Side-chain changes in a minibinder against bacterial peptide deformylase

The surface of peptide deformylase covered by this 69-residue minibinder had two parts: a pocket bordered by loops, strands and helices, and an exposed helix near the enzyme's C terminus. All structures and binding effects described here were computed, not measured.

Target sequence: MGRLPIRIYGDEILRKKAEPIDFVNGELHKSRLEKLVEDMLETMYAGDGIGLAANQVGVLERIIVIDLGEAQPGIESGPRCYINPEIVSRAGVDVMEEGCLSFPNIHAEVKRPSEIEVKALDLEGKSLHFQADGLFARVLLHEIDHLDGVLFIDYLSPMKKLLLREQLKELEKRAQMSGGRE

Starting binder sequence: GLYDVYVPKDELYEYFSEKHGMTEDDFEQMYEEYKDNEEQMAAIRYVAKYGDVAILHRVFASDEPYFTL

Here is the predicted structure of the unmutated complex.
């Protein structure tokens, strides 16, 4: 088990919108945020994920962590943290099979933009502004959706919804019995 | 085709609506997506007539590799 319990589909918190982090009086937030990011990364690695949003660990703050490892050439390996991330432009279309730590043993094809432009803050409150494509764009879109209570199953075709219906009901049933914690 | 099961479109909708909670918009999307694929439509008609959803898993399943995002 990672340092933080992962909230599983069926837990209402996964449908809640995370609140932006305010850096106006910054220093106190930095220490707390560093601890949260460290715990989120350990949780993500423990589940063999390459991304995680704070919502998935019960924290309604706009923070995501990503570590692609070596999965996308040209993108440096290692953990990344994005605070108050925002998609400011989108282009293209790509279809990719997605899994998620909040949906054990479930995966499906999801259609999303292939290229995005992102604004965010780092842990120091410094502005970041960059473009992403490939897997990096895909994981950013997935994690930013979590911050808005949007789950990858929201994009499923009607046939995929039908095929996964019983698995999703089983996750909801387990989440209600356990209070949504994994 | 191989599957000599005919079910009119409106009866397909009634089945998927009643048994699987499919909305009319979702049904139309599914129907339009697969109407010209003989194997996929045969599977859809078969399940509507006999209720055996296992054939949908065989015909529509994906084994694509994926990342845990």
């Amino acid at each position: 088990m990672g340092r933080l319990p992962i909230r599983i589909y069926g837990d209402e918190i996964l449908r809640k919108k995370a609140e932006p982090i305010d850096f106006v009086n910054g220093e106190l937030h930095k220490s707390r945020l560093e601890k949260l990011v460290e715990d989120m990364l350990e949780t993500m690695y423990a589940g063999d994920g390459i991304g995680l949003a704070a919502n998935q660990v019960g924290v309604l703050e706009r923070i995501i962590v990503i570590d692609l490892g070596e999965a996308q050439p040209g993108i440096e390996s290692g953990p990344r943290c994005y605070i108050n991330p925002e998609i400011v432009s989108r282009a293209g279309v790509d279809v990719m099979e997605e899994g998620c730590l909040s949906f054990p043993n479930i995966h499906a094809e999801v259609k999303r933009p292939s290229e995005i432009e992102v604004k965010a803050l780092d842990l120091e409150g410094k502005s970041l502004h960059f473009q992403a494509d490939g897997l990096f764009a895909r994981v950013l879109l997935h994690e930013i959706d979590h911050l808005d209570g949007v789950l990858f199953i929201d994009y499923l075709s009607p046939m995929k919804k039908l095929l996964l219906r019983e698995q999703l009901k089983e996750l909801e049933k387990r989440a209600q019995m356990s209070g949504g914690r994994e | 085709g191989l599957y000599d099961v005919y079910v009119p479109k409106d009866e397909l909708y009634e089945y998927f609506s009643e048994k699987h909670g499919m909305t009319e918009d979702d049904f139309e999307q599914m129907y339009e997506e697969y109407k010209d694929n003989e194997e996929q439509m045969a599977a859809i008609r078969y399940v509507a007539k006999y209720g055996d959803v296992a054939i949908l898993h065989r015909v529509f399943a994906s084994d694509e590799p994926y990342f845990t995002l």

The binder's tail, Tyr66 to Leu69, occupied the pocket, with backbone hydrogen bonds from Phe67 and Leu69 to target Gly99 and from Thr68 to target Ile50. The binder's helices covered target Pro158, Met159, Leu162 and Leu163, with polar links to Lys161 and Arg165. Each candidate was made from, and compared with, the working design, meaning the best so far. All changes refer to binder residues.

Carrying Tyr34Phe + Ser62Asp, the binder was predicted to bind about as before. Phe34, in the second helix, lay against target Met159 as tyrosine had, suggesting that the hydroxyl was dispensable. Loop residue Ser62 had only grazed the target, and aspartate placed a negative charge near target Glu97 without an evident net cost. Neither change was kept.

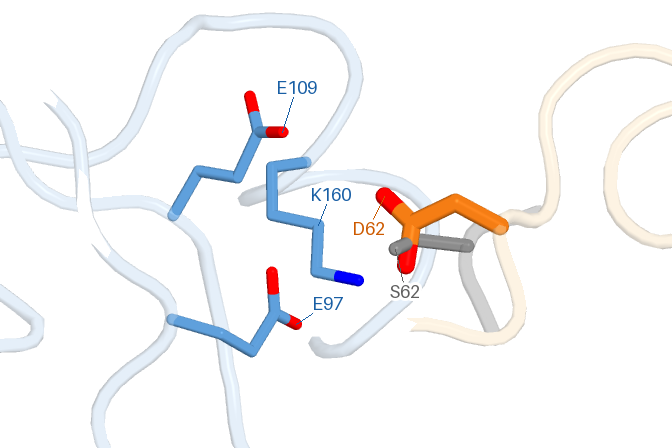
Ser62Asp beside target Glu97, Glu109 and Lys160, with the old side chain gray, the new one orange and target residues blue. In every panel, a dashed line is a polar contact in that particular model; the text goes by what most predictions agree on, which may be fewer bonds.

Applied to the working design, His57Leu + Thr68Tyr disfavored predicted binding. Leu57, in the fourth helix, still met target Leu163. Tyr68 kept the backbone bond to target Ile50, traded contact with Gly49 for Gly99 and hydrogen-bonded to the Asn105 backbone. Elsewhere, binder Asp26 lost its salt bridge to target Lys161, which may have outweighed the new bond. The pair was discarded.

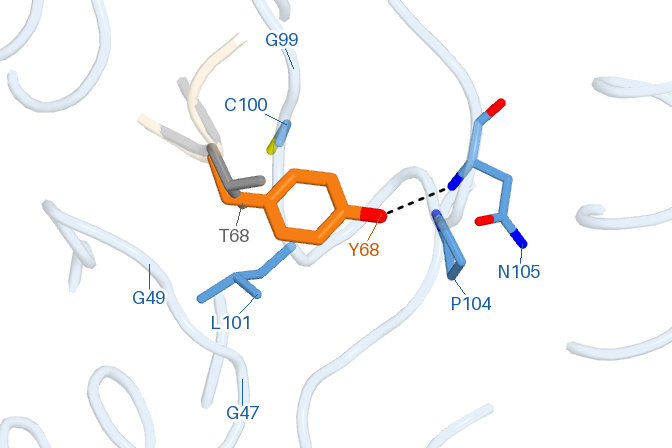
Thr68Tyr with target Gly49, Gly99, Cys100, Leu101 and Asn105.

With Leu56Phe + Tyr66Arg + Phe67Leu + Thr68Val, predicted binding became far worse, and no reliable complex was obtained. The set enlarged a side chain on target Met159 and removed both aromatic rings from the tail, including that of Phe67 against target Ile50, Ala71 and Leu135. Lost ring packing was a plausible cause, but no single change could be blamed.

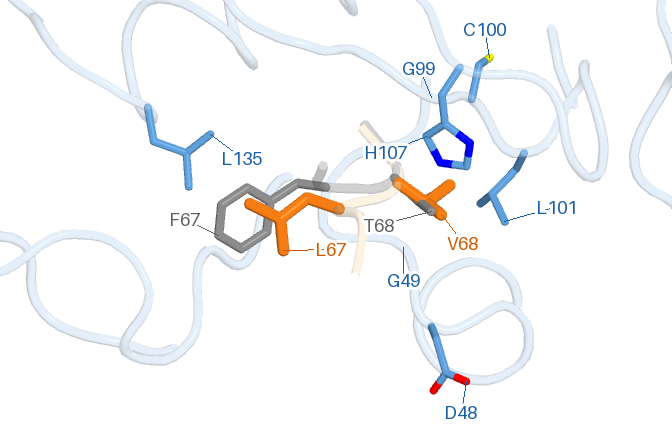
Thr68Val and Phe67Leu with target Gly49, Gly99, Cys100, Leu101 and Leu135.

Introduced into the binder, Lys19Met + Met22Gln + Tyr66Phe + Phe67Leu severely compromised predicted affinity, leaving its placement uncertain. Lys19 had bonded to target Arg165 through the backbone, and Met22 had only brushed target Pro158. Phe67Leu, shared with the previous candidate, came under suspicion because leucine offers less flat hydrophobic surface than phenylalanine.

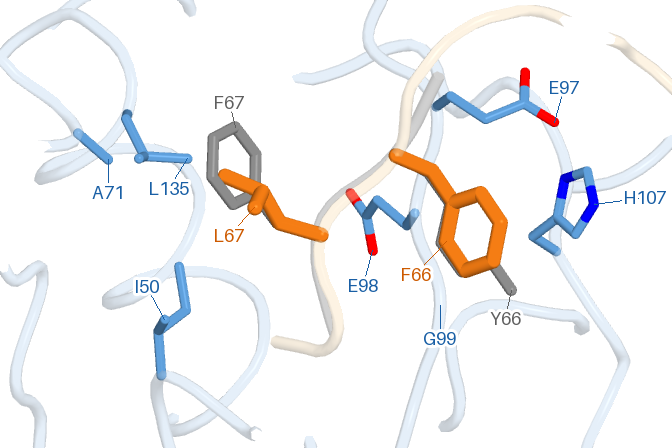
Phe67Leu and Tyr66Phe with target Ile50, Ala71, Glu97, His107 and Leu135.

Bearing Asp26Tyr + Ser62Tyr + Pro65Lys + Tyr66Ile, the binder was expected to bind much less readily, and no binding mode could be trusted. The changes removed the charge paired with target Lys161 and the ring lying against target Glu97, Gly99 and His107. Losing proline may also have loosened the approach to the tail.

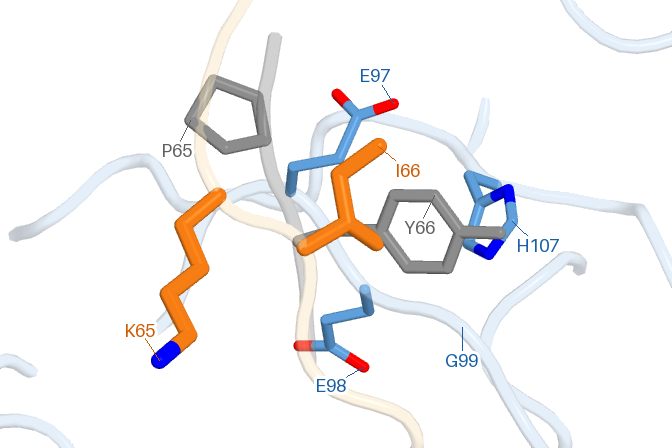
Tyr66Ile and Pro65Lys with target Glu97, Glu98, Gly99 and His107.

In the working design, Leu56Glu + Ser62Ala + Phe67Tyr + Leu69Val strongly disfavored predicted binding and gave no dependable structure of the complex. Leu69 had nestled among target Ile50, Glu98, Arg138, Val139 and His142, where valine would have less reach. A charge at position 56 and a hydroxyl at position 67 may also have suited their hydrophobic partners poorly.

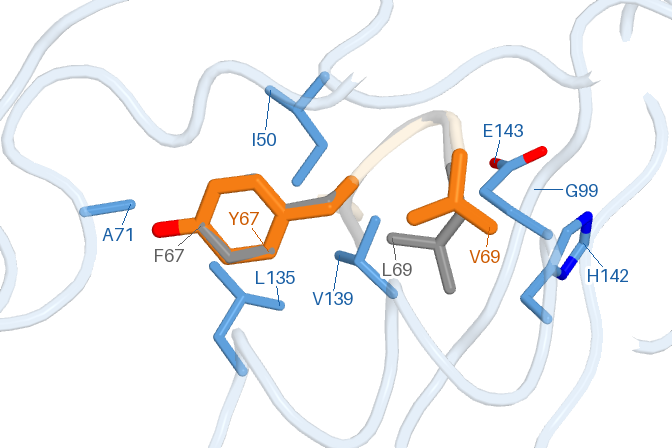
Leu69Val and Phe67Tyr with target Ile50, Ala71, Leu135, Val139 and His142.

For His20Arg + Ser62Asn + Glu64Phe + Tyr66Phe, modelled binding got worse. Arg20 retained the contacts with target Leu162 and Arg165, and Phe66 those of tyrosine. Asn62 and Phe64 only skimmed the target, although Phe64 removed a like-charge pairing with target Glu109. The contacts did not explain the decline, though arginine beside target Arg165 might have been repelled.

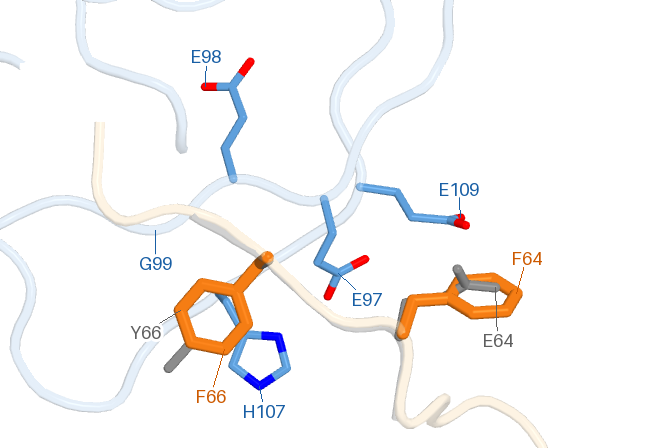
Tyr66Phe and Glu64Phe with target Glu97, Gly99, His107 and Glu109.

Once introduced, Asp26Phe + Pro65Lys + Thr68Phe + Leu69Gly gave a greatly reduced predicted affinity, with no well-defined complex. Glycine left no side chain to fill the space of Leu69, and Phe26 could not form a salt bridge with target Lys161. Either loss, or the accompanying changes, could have been responsible.

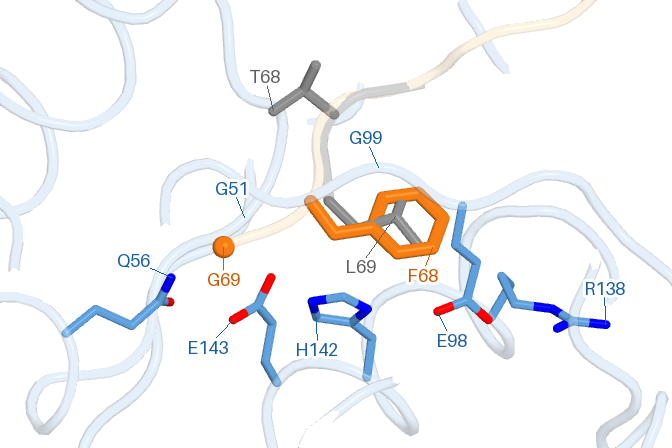
Thr68Phe and Leu69Gly with target Glu98, Gly99, Arg138 and His142.

With Ile44Val + Leu56Met + His57Phe + Thr68Gln, the binder was predicted to bind far less readily and could not be positioned with certainty. Ile44 and Leu56 had both touched target Met159, and His57 had touched target Leu163. Reshaping them together may have spoiled the fit around that helix, while Gln68 put a longer polar side chain where threonine had met target Cys100 and Leu101.

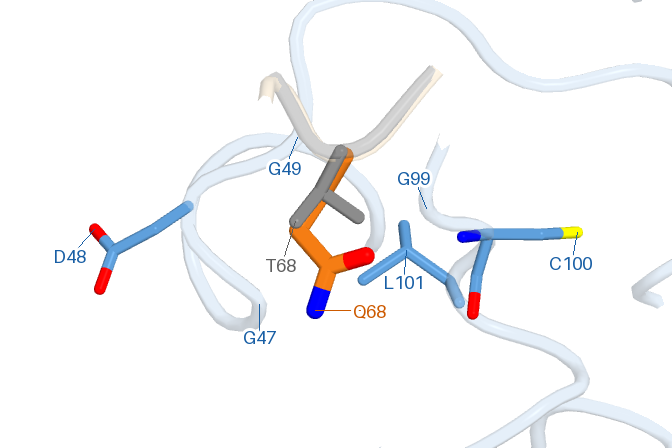
Thr68Gln with target Gly49, Gly99, Cys100 and Leu101.

Applied together, Phe60Glu + Thr68Tyr heavily disfavored computed binding, and the model settled on no credible arrangement. Tyr68 had earlier been compatible with a defined complex, so the likelier cause was Glu60, which substituted a carboxylate for a ring resting on target Met159.

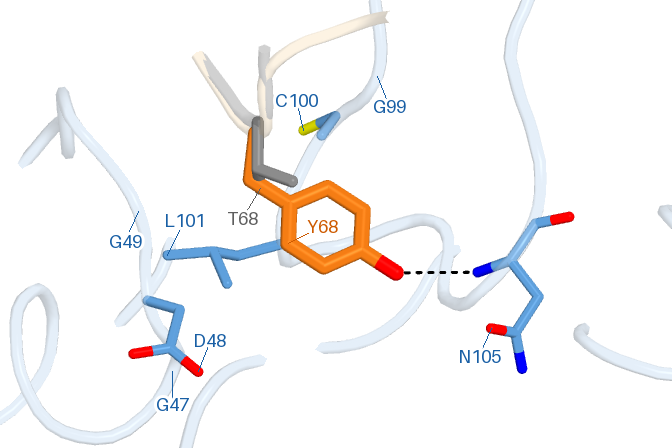
Thr68Tyr with target Asp48, Gly49, Cys100, Leu101 and Asn105.

In the case of Lys19Glu + Ile44Pro + Leu56Glu + Glu64Leu, predicted binding deteriorated sharply, with no trustworthy placement. Two hydrophobic neighbors of target Met159 were replaced, one by a charge and the other by a proline likely to disrupt the binder's third helix. The starting sequence remained the working design.

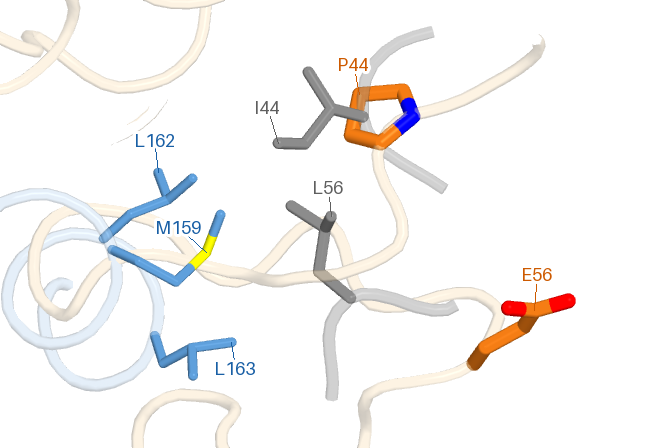
Leu56Glu and Ile44Pro, laid onto the earlier design's pose, with target Met159, Leu162 and Leu163.

Introduced into the binder, Tyr3Phe + His20Gln + Gln29Glu + Glu64Lys improved predicted affinity. Gln20, in the first helix, kept its contact with target Leu162 and its backbone bond to Arg165, and added another hydrogen bond to that arginine. Lys64 turned a like-charge pairing with target Glu109 into a salt bridge, and binder Ser62 gained a hydrogen bond to target Glu97. Glu29 stayed against target Pro158, while position 3 made no lasting contact. The new polar links plausibly explained the gain, although none was tested alone. This became the working design.

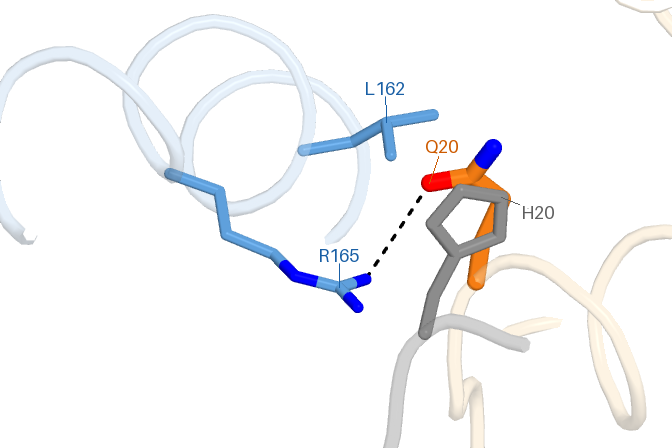
His20Gln with target Leu162 and Arg165.

Carrying Phe60Tyr + Leu69Phe, the binder was expected to bind much less readily, and its position was unresolved. Tyr60 added a hydroxyl to a ring lying on target Met159 and Leu163, while Phe69 may have been the wrong shape for the space beside target Val139 and His142. Both changes were dropped.

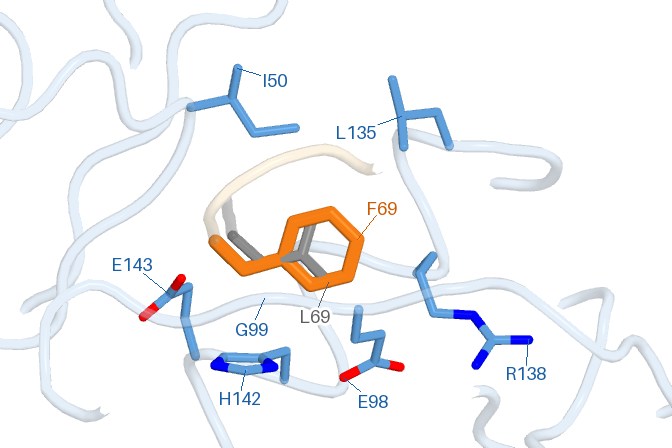
Leu69Phe with target Ile50, Glu98, Arg138, His142 and Glu143.

Applied to the working design, Met30Leu + Thr68Trp was roughly neutral for predicted binding. Leu30 kept contact with target Met159 and also reached Pro158. Trp68 preserved the backbone bond to target Ile50 and lay against Asp48, Gly99, Cys100 and Leu101. Position 68 thus appeared to have room for a large ring, but the pair brought no clear benefit and was not kept.

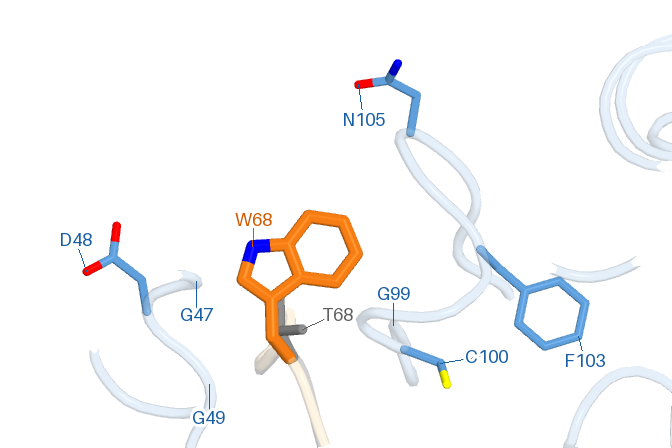
Thr68Trp with target Asp48, Gly49, Gly99 and Cys100.

With Phe16Ile + Gly21Ser + Met22Thr + Tyr66Glu, modelled binding became far worse. Glu66 lost all stable contact, perhaps repelled by target Glu97. Ile16 no longer covered target Leu162, and binder Gln20 lost its hold on both Leu162 and Arg165. New contacts, including binder Tyr15 with target Leu162 and binder Thr22 with target Pro158, apparently did not compensate. The set was rejected.

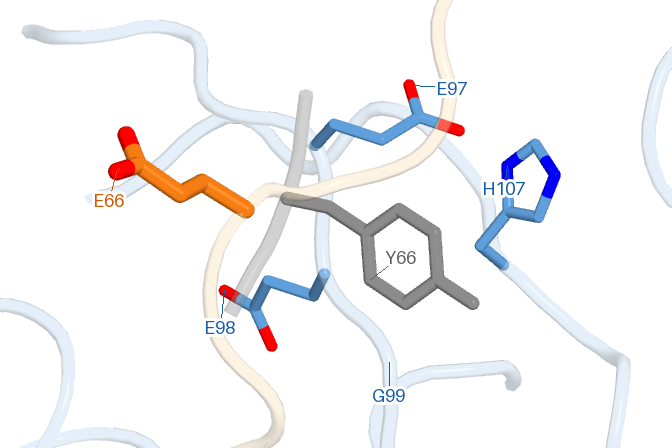
Tyr66Glu with target Glu97, Glu98, Gly99 and His107.

Once introduced, Val7Ala + Val53Ile gave a higher predicted affinity. Position 7 had no persistent target contact before or after. In the fourth helix, Ile53 just reached target Leu162, which valine had not. The extra carbon may have helped enclose that leucine, though so slight a contact was an incomplete explanation. Both changes entered the working design.

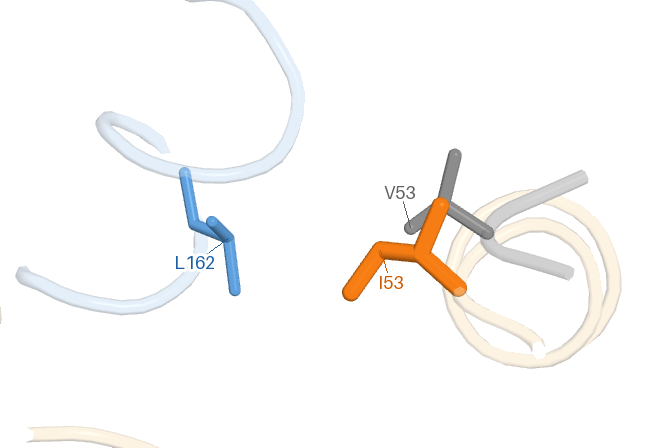
Val53Ile with target Leu162.

Bearing Asp26Asn + Glu29Asp + Phe67Leu + Leu69Arg, the binder was predicted to bind far less readily, without a convincing bound structure. Asn26 lacked the charge that had paired with target Lys161, and Asp29 shortened a side chain on target Pro158. In the tail, the Phe67 ring was again removed, and Arg69 introduced a positive charge where leucine had adjoined target Arg138. None was retained.

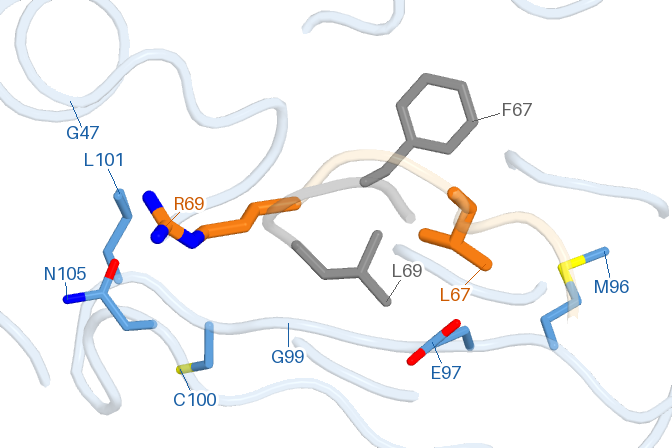
Leu69Arg and Phe67Leu with target Glu97, Gly99, Cys100 and Leu101.

Applied to the working design, Asn37Asp + Gln40His + Val47Ala + Thr68Val favored predicted binding. Only position 68 was in steady contact with the target. Valine kept threonine's contacts with target Gly49, Cys100 and Leu101 and the backbone bond to Ile50, and its methyl in place of a hydroxyl may have suited these nonpolar neighbors. Binder Phe60 gained contact with target Leu163, while binder Tyr34 left Met159. Indirect effects of the other changes could not be excluded, and all four were kept.

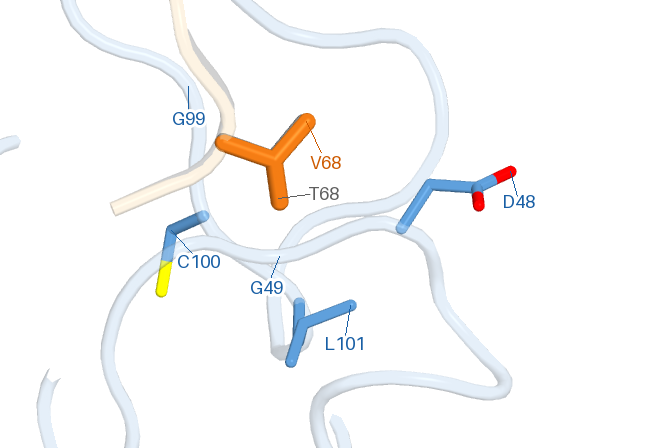
Thr68Val with target Asp48, Gly49, Gly99, Cys100 and Leu101.

That candidate was the best overall, with a confidently modelled interface and predicted binding far better than at the start. It carried Tyr3Phe + Val7Ala + His20Gln + Gln29Glu + Asn37Asp + Gln40His + Val47Ala + Val53Ile + Glu64Lys + Thr68Val.

Final binder sequence: GLFDVYAPKDELYEYFSEKQGMTEDDFEEMYEEYKDDEEHMAAIRYAAKYGDIAILHRVFASDKPYFVL

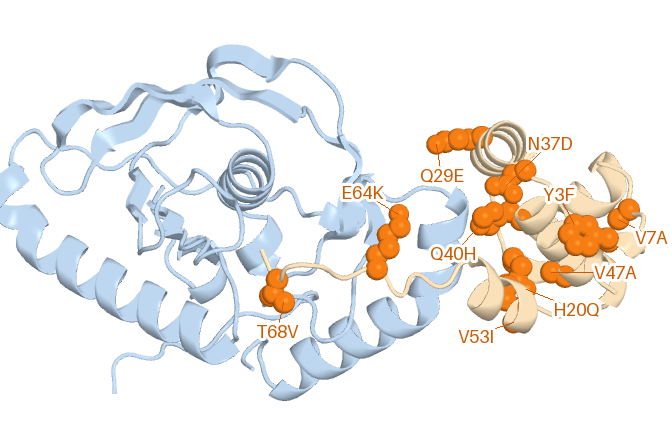
The final complex, with the target pale blue, the binder pale orange and side chains that differ from the start as orange spheres.

Taken together, the predictions favored a tail with backbone bonds to target Ile50 and Gly99, an aromatic ring at binder position 66, phenylalanine at 67 and leucine at 69. Every candidate that altered 67 or 69 fared far worse, though always alongside other changes. Position 68 was more permissive, with valine in the best design. Around target Met159, Leu162 and Leu163, the predictions favored hydrophobic cover from binder Phe16, Met30, Ile44, Ile53, Leu56 and Phe60. At the margins they favored complementary polar groups: binder Gln20 with target Arg165, Asp26 with Lys161, Ser62 with Glu97 and Lys64 with Glu109. They argued against acidic residues at binder positions 56, 60 and 66, proline in the third helix, and loss of the negative charge at position 26.